# Fitting a minibinder to a THIF-type NAD/FAD binding fold

A surface that mixes hydrophobic side chains, charges and polar backbone groups poses a problem of chemical matching: a binder has to displace water without leaving polar groups stranded or crowding its partner. Here the surface belonged to a THIF-type NAD/FAD binding fold domain-containing protein from Alteromonadaceae, and the binder had 92 residues. All structures and outcomes described here were predicted by computation, and none was measured.

Target sequence: MNKALSEQQFVQYYRQILLPEVGEQGQQTLMSQHIMIVGIGGLGTHVAQQLAAAGIGHLHLVDDDKVDMSNLPRQILFNASSVGREKVECAAKEISKLNPDVTVRTYSEKFSEQFAQSLISRHSDVKQACQHNKLMVLDCSDNMPTRQLINAWCARQLIPLVSASVTAFSGQLMVVDAQRMSEAGCYHCVFSAKETLQTCSDMGVLGPMVSVIASMQALTAIRHVLTIGEKDNTLHIFDGLRLIWQSIVRHRDPQCTVCQHWQISPQEPLLSETNSFAQEAYS

Starting binder: SEEEEKIKRMLEKIRKIPQSEFKKHGIKVRINKKEEVLIGIFDKNGLQLLLPAPIKNEEDLDRLRASLGDFKPKHKEKFEIAINIQKKAIHS

Each design was made from, and compared with, the best one so far, called the template. Mutations always refer to the binder.

## Across the binder's strands, loops and helices

The first design combined Lys23→Phe in helix 2 with Leu51→Met in strand 3, and the modelled interface deteriorated. Neither it nor the starting binder could be placed reliably on the target, so there were no dependable contacts to compare, and neither mutation could be singled out.

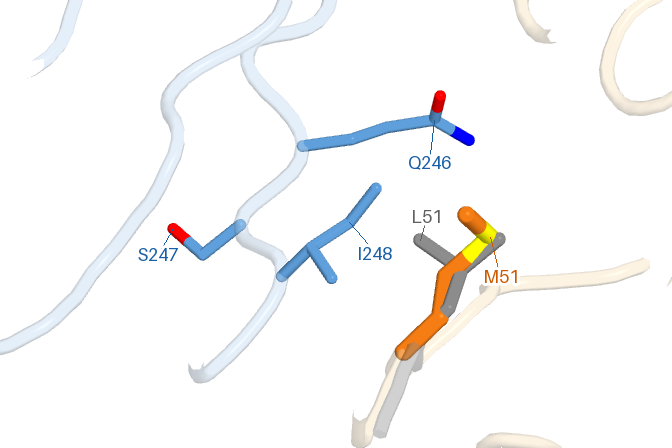
Leu51→Met near target Gln246, Ser247 and Ile248, with the old side chain in gray, the new one in orange and target residues in blue. Only one of the repeated predictions is pictured each time, with dashes for its possible hydrogen bonds; the text follows the consensus of the predictions, so the two can differ.

With Lys74→Gln in helix 4, predicted affinity fell. The mutation removed a positive charge, but the binder's position was uncertain both before and after, so no lost pairing could be identified.

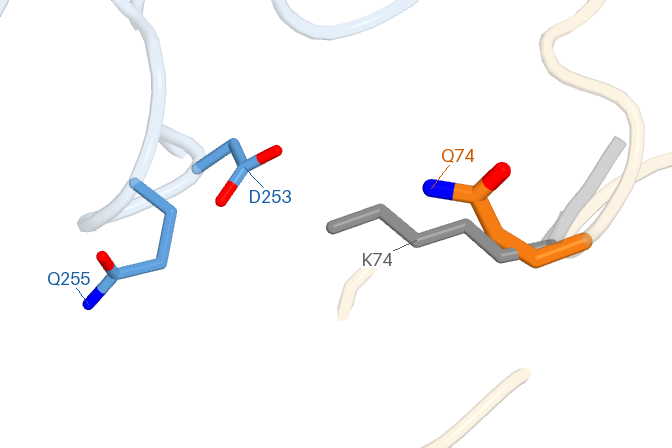
Lys74→Gln with target Asp253 and Gln255.

Leu38→Phe in strand 2 made the modelled interface deteriorate. An aromatic ring replaced a smaller, branched side chain, and the binding mode stayed unresolved, leaving the result unexplained.

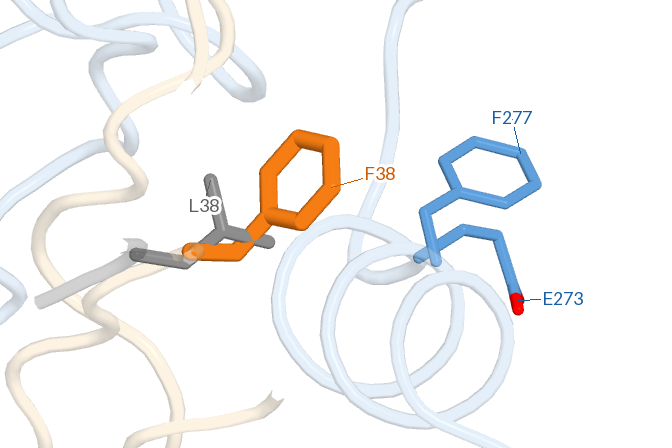
Leu38→Phe beside target Glu273 and Phe277.

Phe71→Leu, in the loop between helices 3 and 4, lowered predicted affinity. This was the reverse exchange, giving up a ring, and again there was no trustworthy complex to interpret.

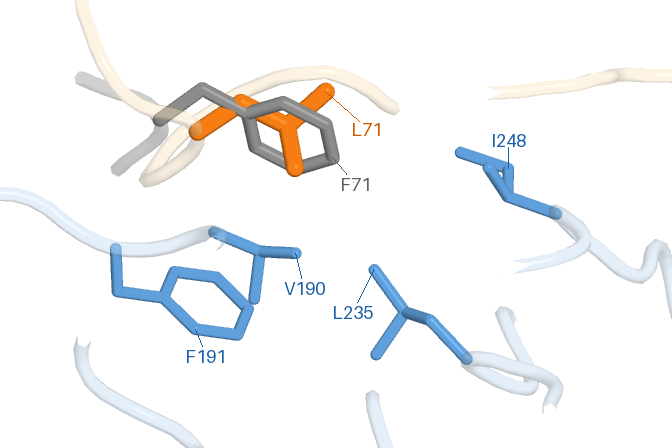
Phe71→Leu among target Val190, Phe191, Leu235 and Ile248.

When Leu38→Phe was paired with Ala53→Lys in strand 3, the modelled interface deteriorated. The docking remained ambiguous. Since Phe38 had already been unfavorable alone, the effect of the lysine was unclear.

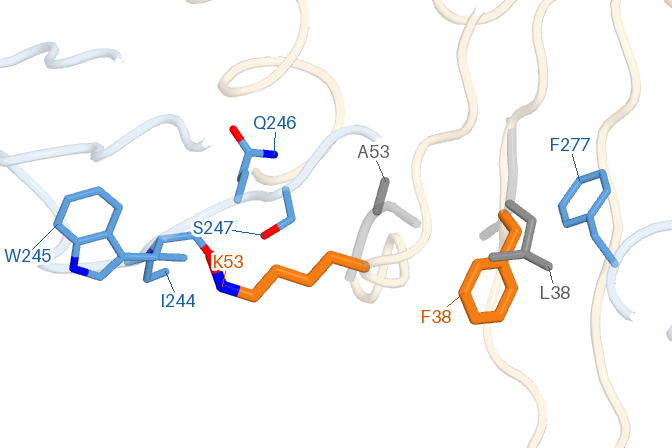
Ala53→Lys and Leu38→Phe with target Ile244, Trp245, Gln246, Ser247 and Phe277, the old binder laid onto the new pose.

Predicted affinity fell with Lys28→Leu in strand 1. Trading a flexible, charged side chain for a hydrophobic one did not settle the binder anywhere, and no contact could account for the loss.

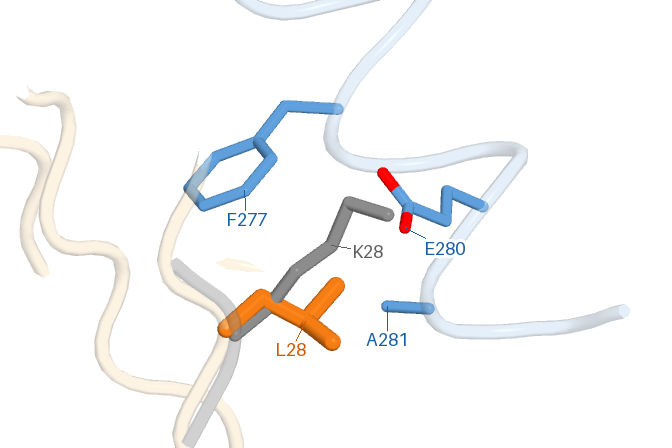
Lys28→Leu near target Phe277, Glu280 and Ala281.

Asp60→Glu in helix 3, together with Lys72→Tyr in the following loop, gave a modelled interface that deteriorated. One mutation lengthened an acid and the other replaced a charge with a ring, but without a credible placement their effects could not be separated. The starting sequence remained the template.

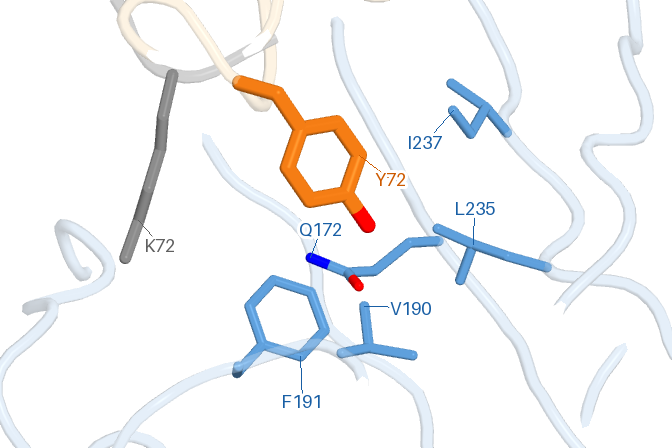
Lys72→Tyr with target Gln172, Val190, Phe191, Leu235 and Ile237, the old binder laid onto the new pose.

## Strands 3 and 2

With Gln48→Arg in strand 3, the modelled interface improved, and this design became the template. The binder now took up a defined position, with the backbone of Arg48 hydrogen-bonded to the backbone of target His251. Glutamine could in principle make the same bond, so it does not explain the preference for arginine. The added positive charge may have suited the acidic residues in this part of the target.

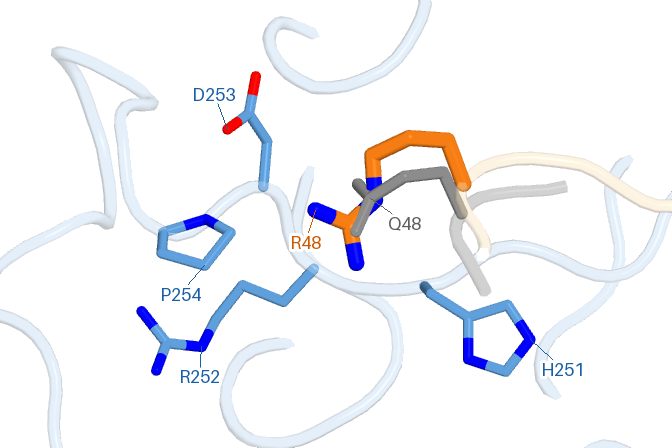
Gln48→Arg alongside target His251, Arg252, Asp253 and Pro254.

Phe42→Asp in strand 2 caused predicted affinity to fall. Phe42 had made no consistent contact with the target, yet the mutant could no longer be docked with confidence. Aspartate is poorly suited to β-strands and costly to bury, so the damage may have been to the binder's own fold.

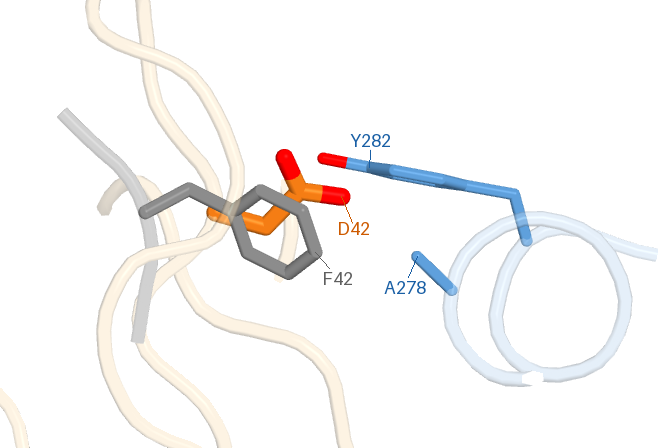
Phe42→Asp near target Ala278 and Tyr282, the variant laid onto the earlier design's pose.

## The loop at residues 70 and 71 and its flanking helices

On making Asp70→Tyr in the loop, predicted affinity fell sharply. Asp70 had rested against target Met144 and Phe191 while its backbone hydrogen-bonded to that of target Ser192. With tyrosine, the binding mode became indeterminate. A large ring might seem a natural partner for those hydrophobic neighbors, but the loop probably needed a compact residue to hold its backbone in place.

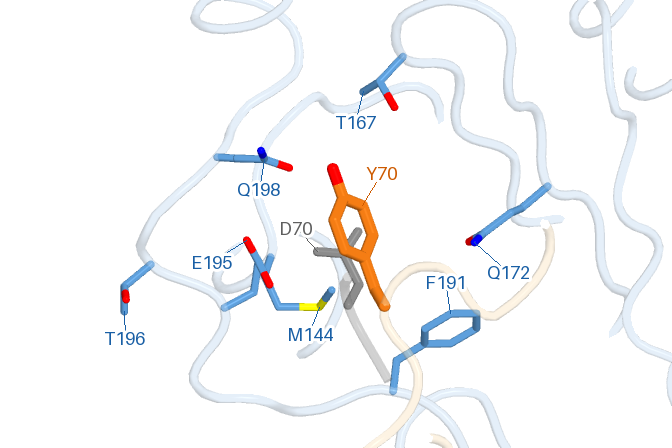
Asp70→Tyr with nearby target residues including Met144, Gln172, Phe191 and Thr196.

Ala66→Lys in helix 3 and Gln86→Leu in helix 4 together raised predicted affinity, and both were carried into the template. Neither position touched the target consistently, before or after. An indirect effect on the binder's helices is possible, but the contacts offered no explanation and neither mutation was tested alone.

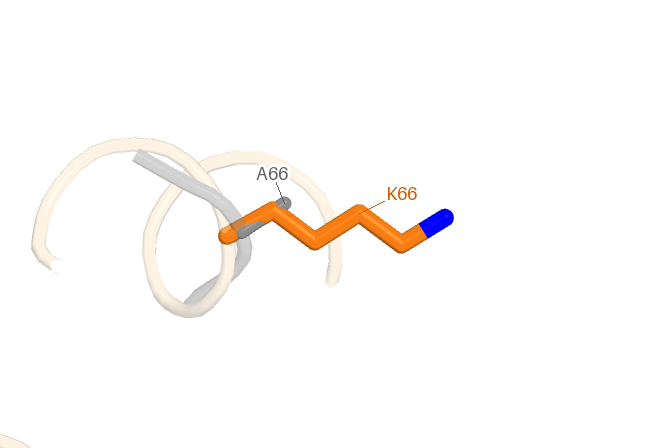
Ala66→Lys, with no target residue close enough to be drawn.

The modelled interface deteriorated severely with Phe71→Arg. The phenyl ring had sat in a hydrophobic patch formed by target Val190, Phe191, Leu235 and Ile248, and the arginine design had no reliable placement. Burying a guanidinium group among those side chains would presumably cost hydration with no opposite charge to compensate.

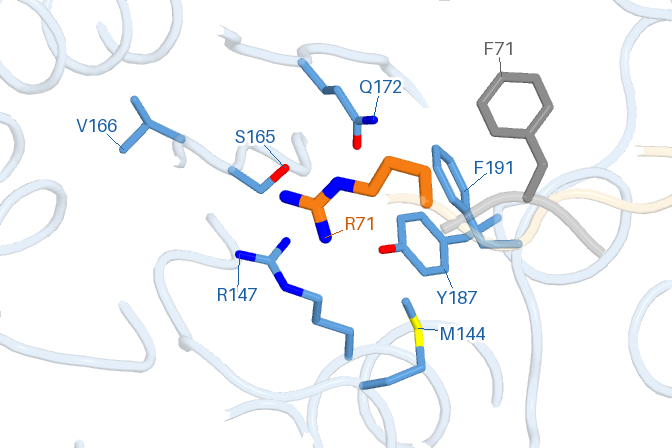
Phe71→Arg with target residues including Met144, Gln172, Tyr187 and Phe191, the variant laid onto the earlier design's pose.

## Along the binder's sheet and adjoining loops

Leu50→Phe in strand 3 brought a large fall in predicted affinity. Leu50 had leaned on target Val249 and shared a backbone hydrogen bond with it. Phenylalanine kept both interactions and also reached target Thr274 and Phe277, so lost contacts did not explain the result. The ring may have crowded the space between the target's strand and helix; touching more residues need not mean fitting better.

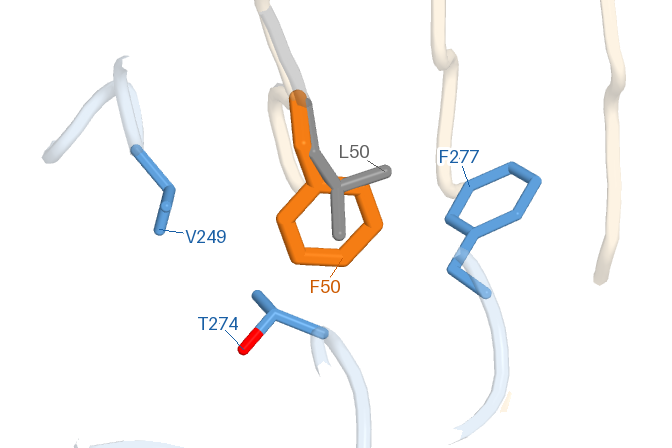
Leu50→Phe with target Val249, Thr274 and Phe277, the old binder laid onto the new pose.

After Pro54→Trp, in the loop just beyond strand 3, the modelled interface deteriorated. Proline had nestled against target Gln246 and made a hydrogen bond through its backbone to target Arg242. Tryptophan, for all its size, only grazed those residues. Proline's rigidity probably helped to orient this stretch of backbone.

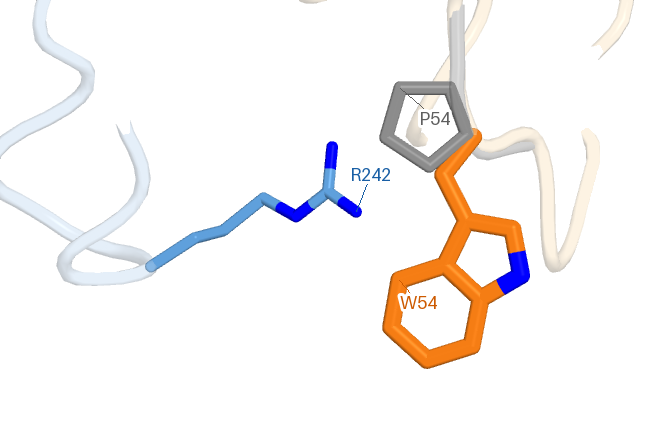
Pro54→Trp near target Arg242, the old binder laid onto the new pose.

Phe71→Leu was tried again on the current template, and predicted affinity dropped steeply. Leucine lost target Phe191 and only brushed Val190, Leu235 and Ile248. The binder shifted, giving up Pro52's hydrogen bond to target Gln246 and Pro54's contacts with target Arg242 and Gln246. Binder Lys28 and Arg30 gained salt bridges to target Glu280, and Lys28 bonded to the backbone of target Phe277, but these did not compensate. Taken with the arginine result, this suggested that the patch needed both hydrophobicity and the breadth of a ring.

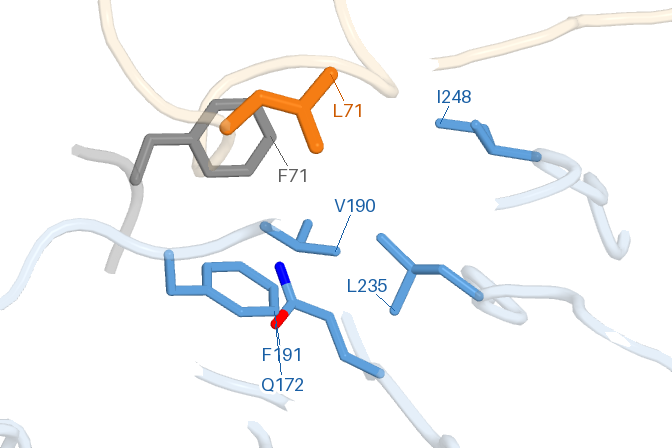
Phe71→Leu with target Gln172, Val190, Phe191, Leu235 and Ile248.

With Pro52→Lys in strand 3, the modelled interface improved greatly, and the design became the template. Proline's backbone had hydrogen-bonded to target Gln246. Lysine instead paired its backbone with that of target Ser247 and formed a salt bridge with target Glu280. Proline has no amide hydrogen to donate, so replacing it probably let the strands pair further while also supplying a complementary charge. Binder Ala53 took over from Pro54 in lying against target Gln246, and the backbone of binder Ser67 gained a hydrogen bond to target Gln172.

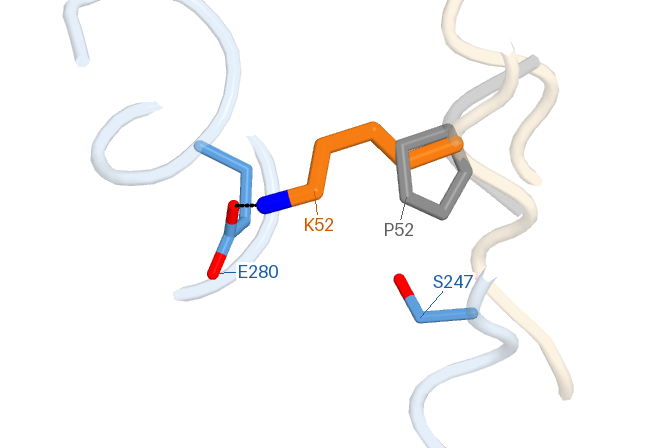
Pro52→Lys with target Ser247 and Glu280, the old binder laid onto the new pose.

Leu38→Gln in strand 2 left predicted affinity essentially unchanged, and the template was kept. Leucine had lain against target Glu280 and Ala281, whereas glutamine hydrogen-bonded to target Glu273 and touched Phe277. Binder Lys28 and Arg30 gained salt bridges to target Glu280, and Phe42 reached target Ala281. In exchange, binder Asn32, Lys33 and Leu50 lost contacts with target Ala281, Ser283 and Glu280, respectively. The gains and losses apparently balanced.

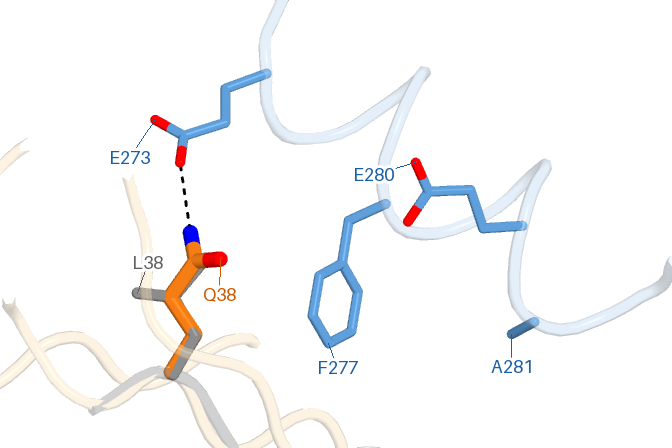
Leu38→Gln with target Glu273, Phe277, Glu280 and Ala281.

## The interface as a whole

The best design carried Gln48→Arg, Pro52→Lys, Ala66→Lys and Gln86→Leu. Its modelled interface was confidently placed and greatly improved over the start.

Final binder: SEEEEKIKRMLEKIRKIPQSEFKKHGIKVRINKKEEVLIGIFDKNGLRLLLKAPIKNEEDLDRLRKSLGDFKPKHKEKFEIAINILKKAIHS

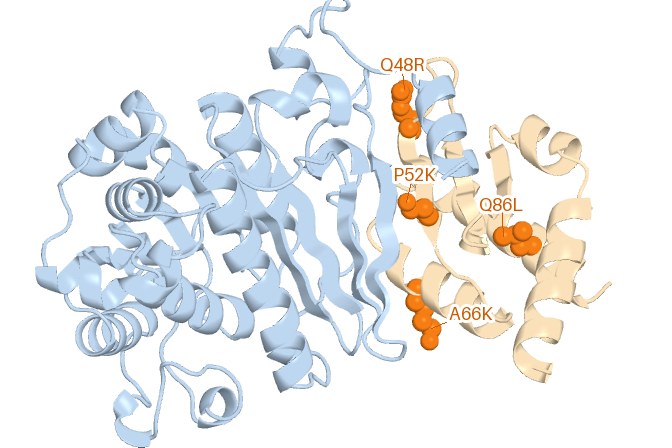
The final complex, with the target in pale blue, the binder in pale orange and side chains that differ from the start as orange spheres.

The predictions favored a binder strand running along the target's backbone, with binder residues 48, 50 and 52 hydrogen-bonded to target His251, Val249 and Ser247. Long basic side chains suited both ends: in the final model Arg48 paired with target Glu273, and Lys52 with target Glu280. Position 50 preferred leucine to phenylalanine, and proline was better placed at 54, beyond the strand, than at 52 within it.

They also favored an aromatic ring at binder position 71, filling the patch of target Val190, Phe191, Leu235 and Ile248, next to a compact Asp70 bonded to the backbone of target Ser192. Around these, the final model paired binder Asp60 with target Arg242, binder Arg63 with target Asp239, and binder Lys72 and Lys74 with target Asp253, though these pairs were not tested individually in a settled complex. Position 38 accepted either leucine or glutamine. The changes the predictions argued against most clearly were bulky rings at 50, 54 and 70, a charged or smaller side chain at 71, and aspartate at 42.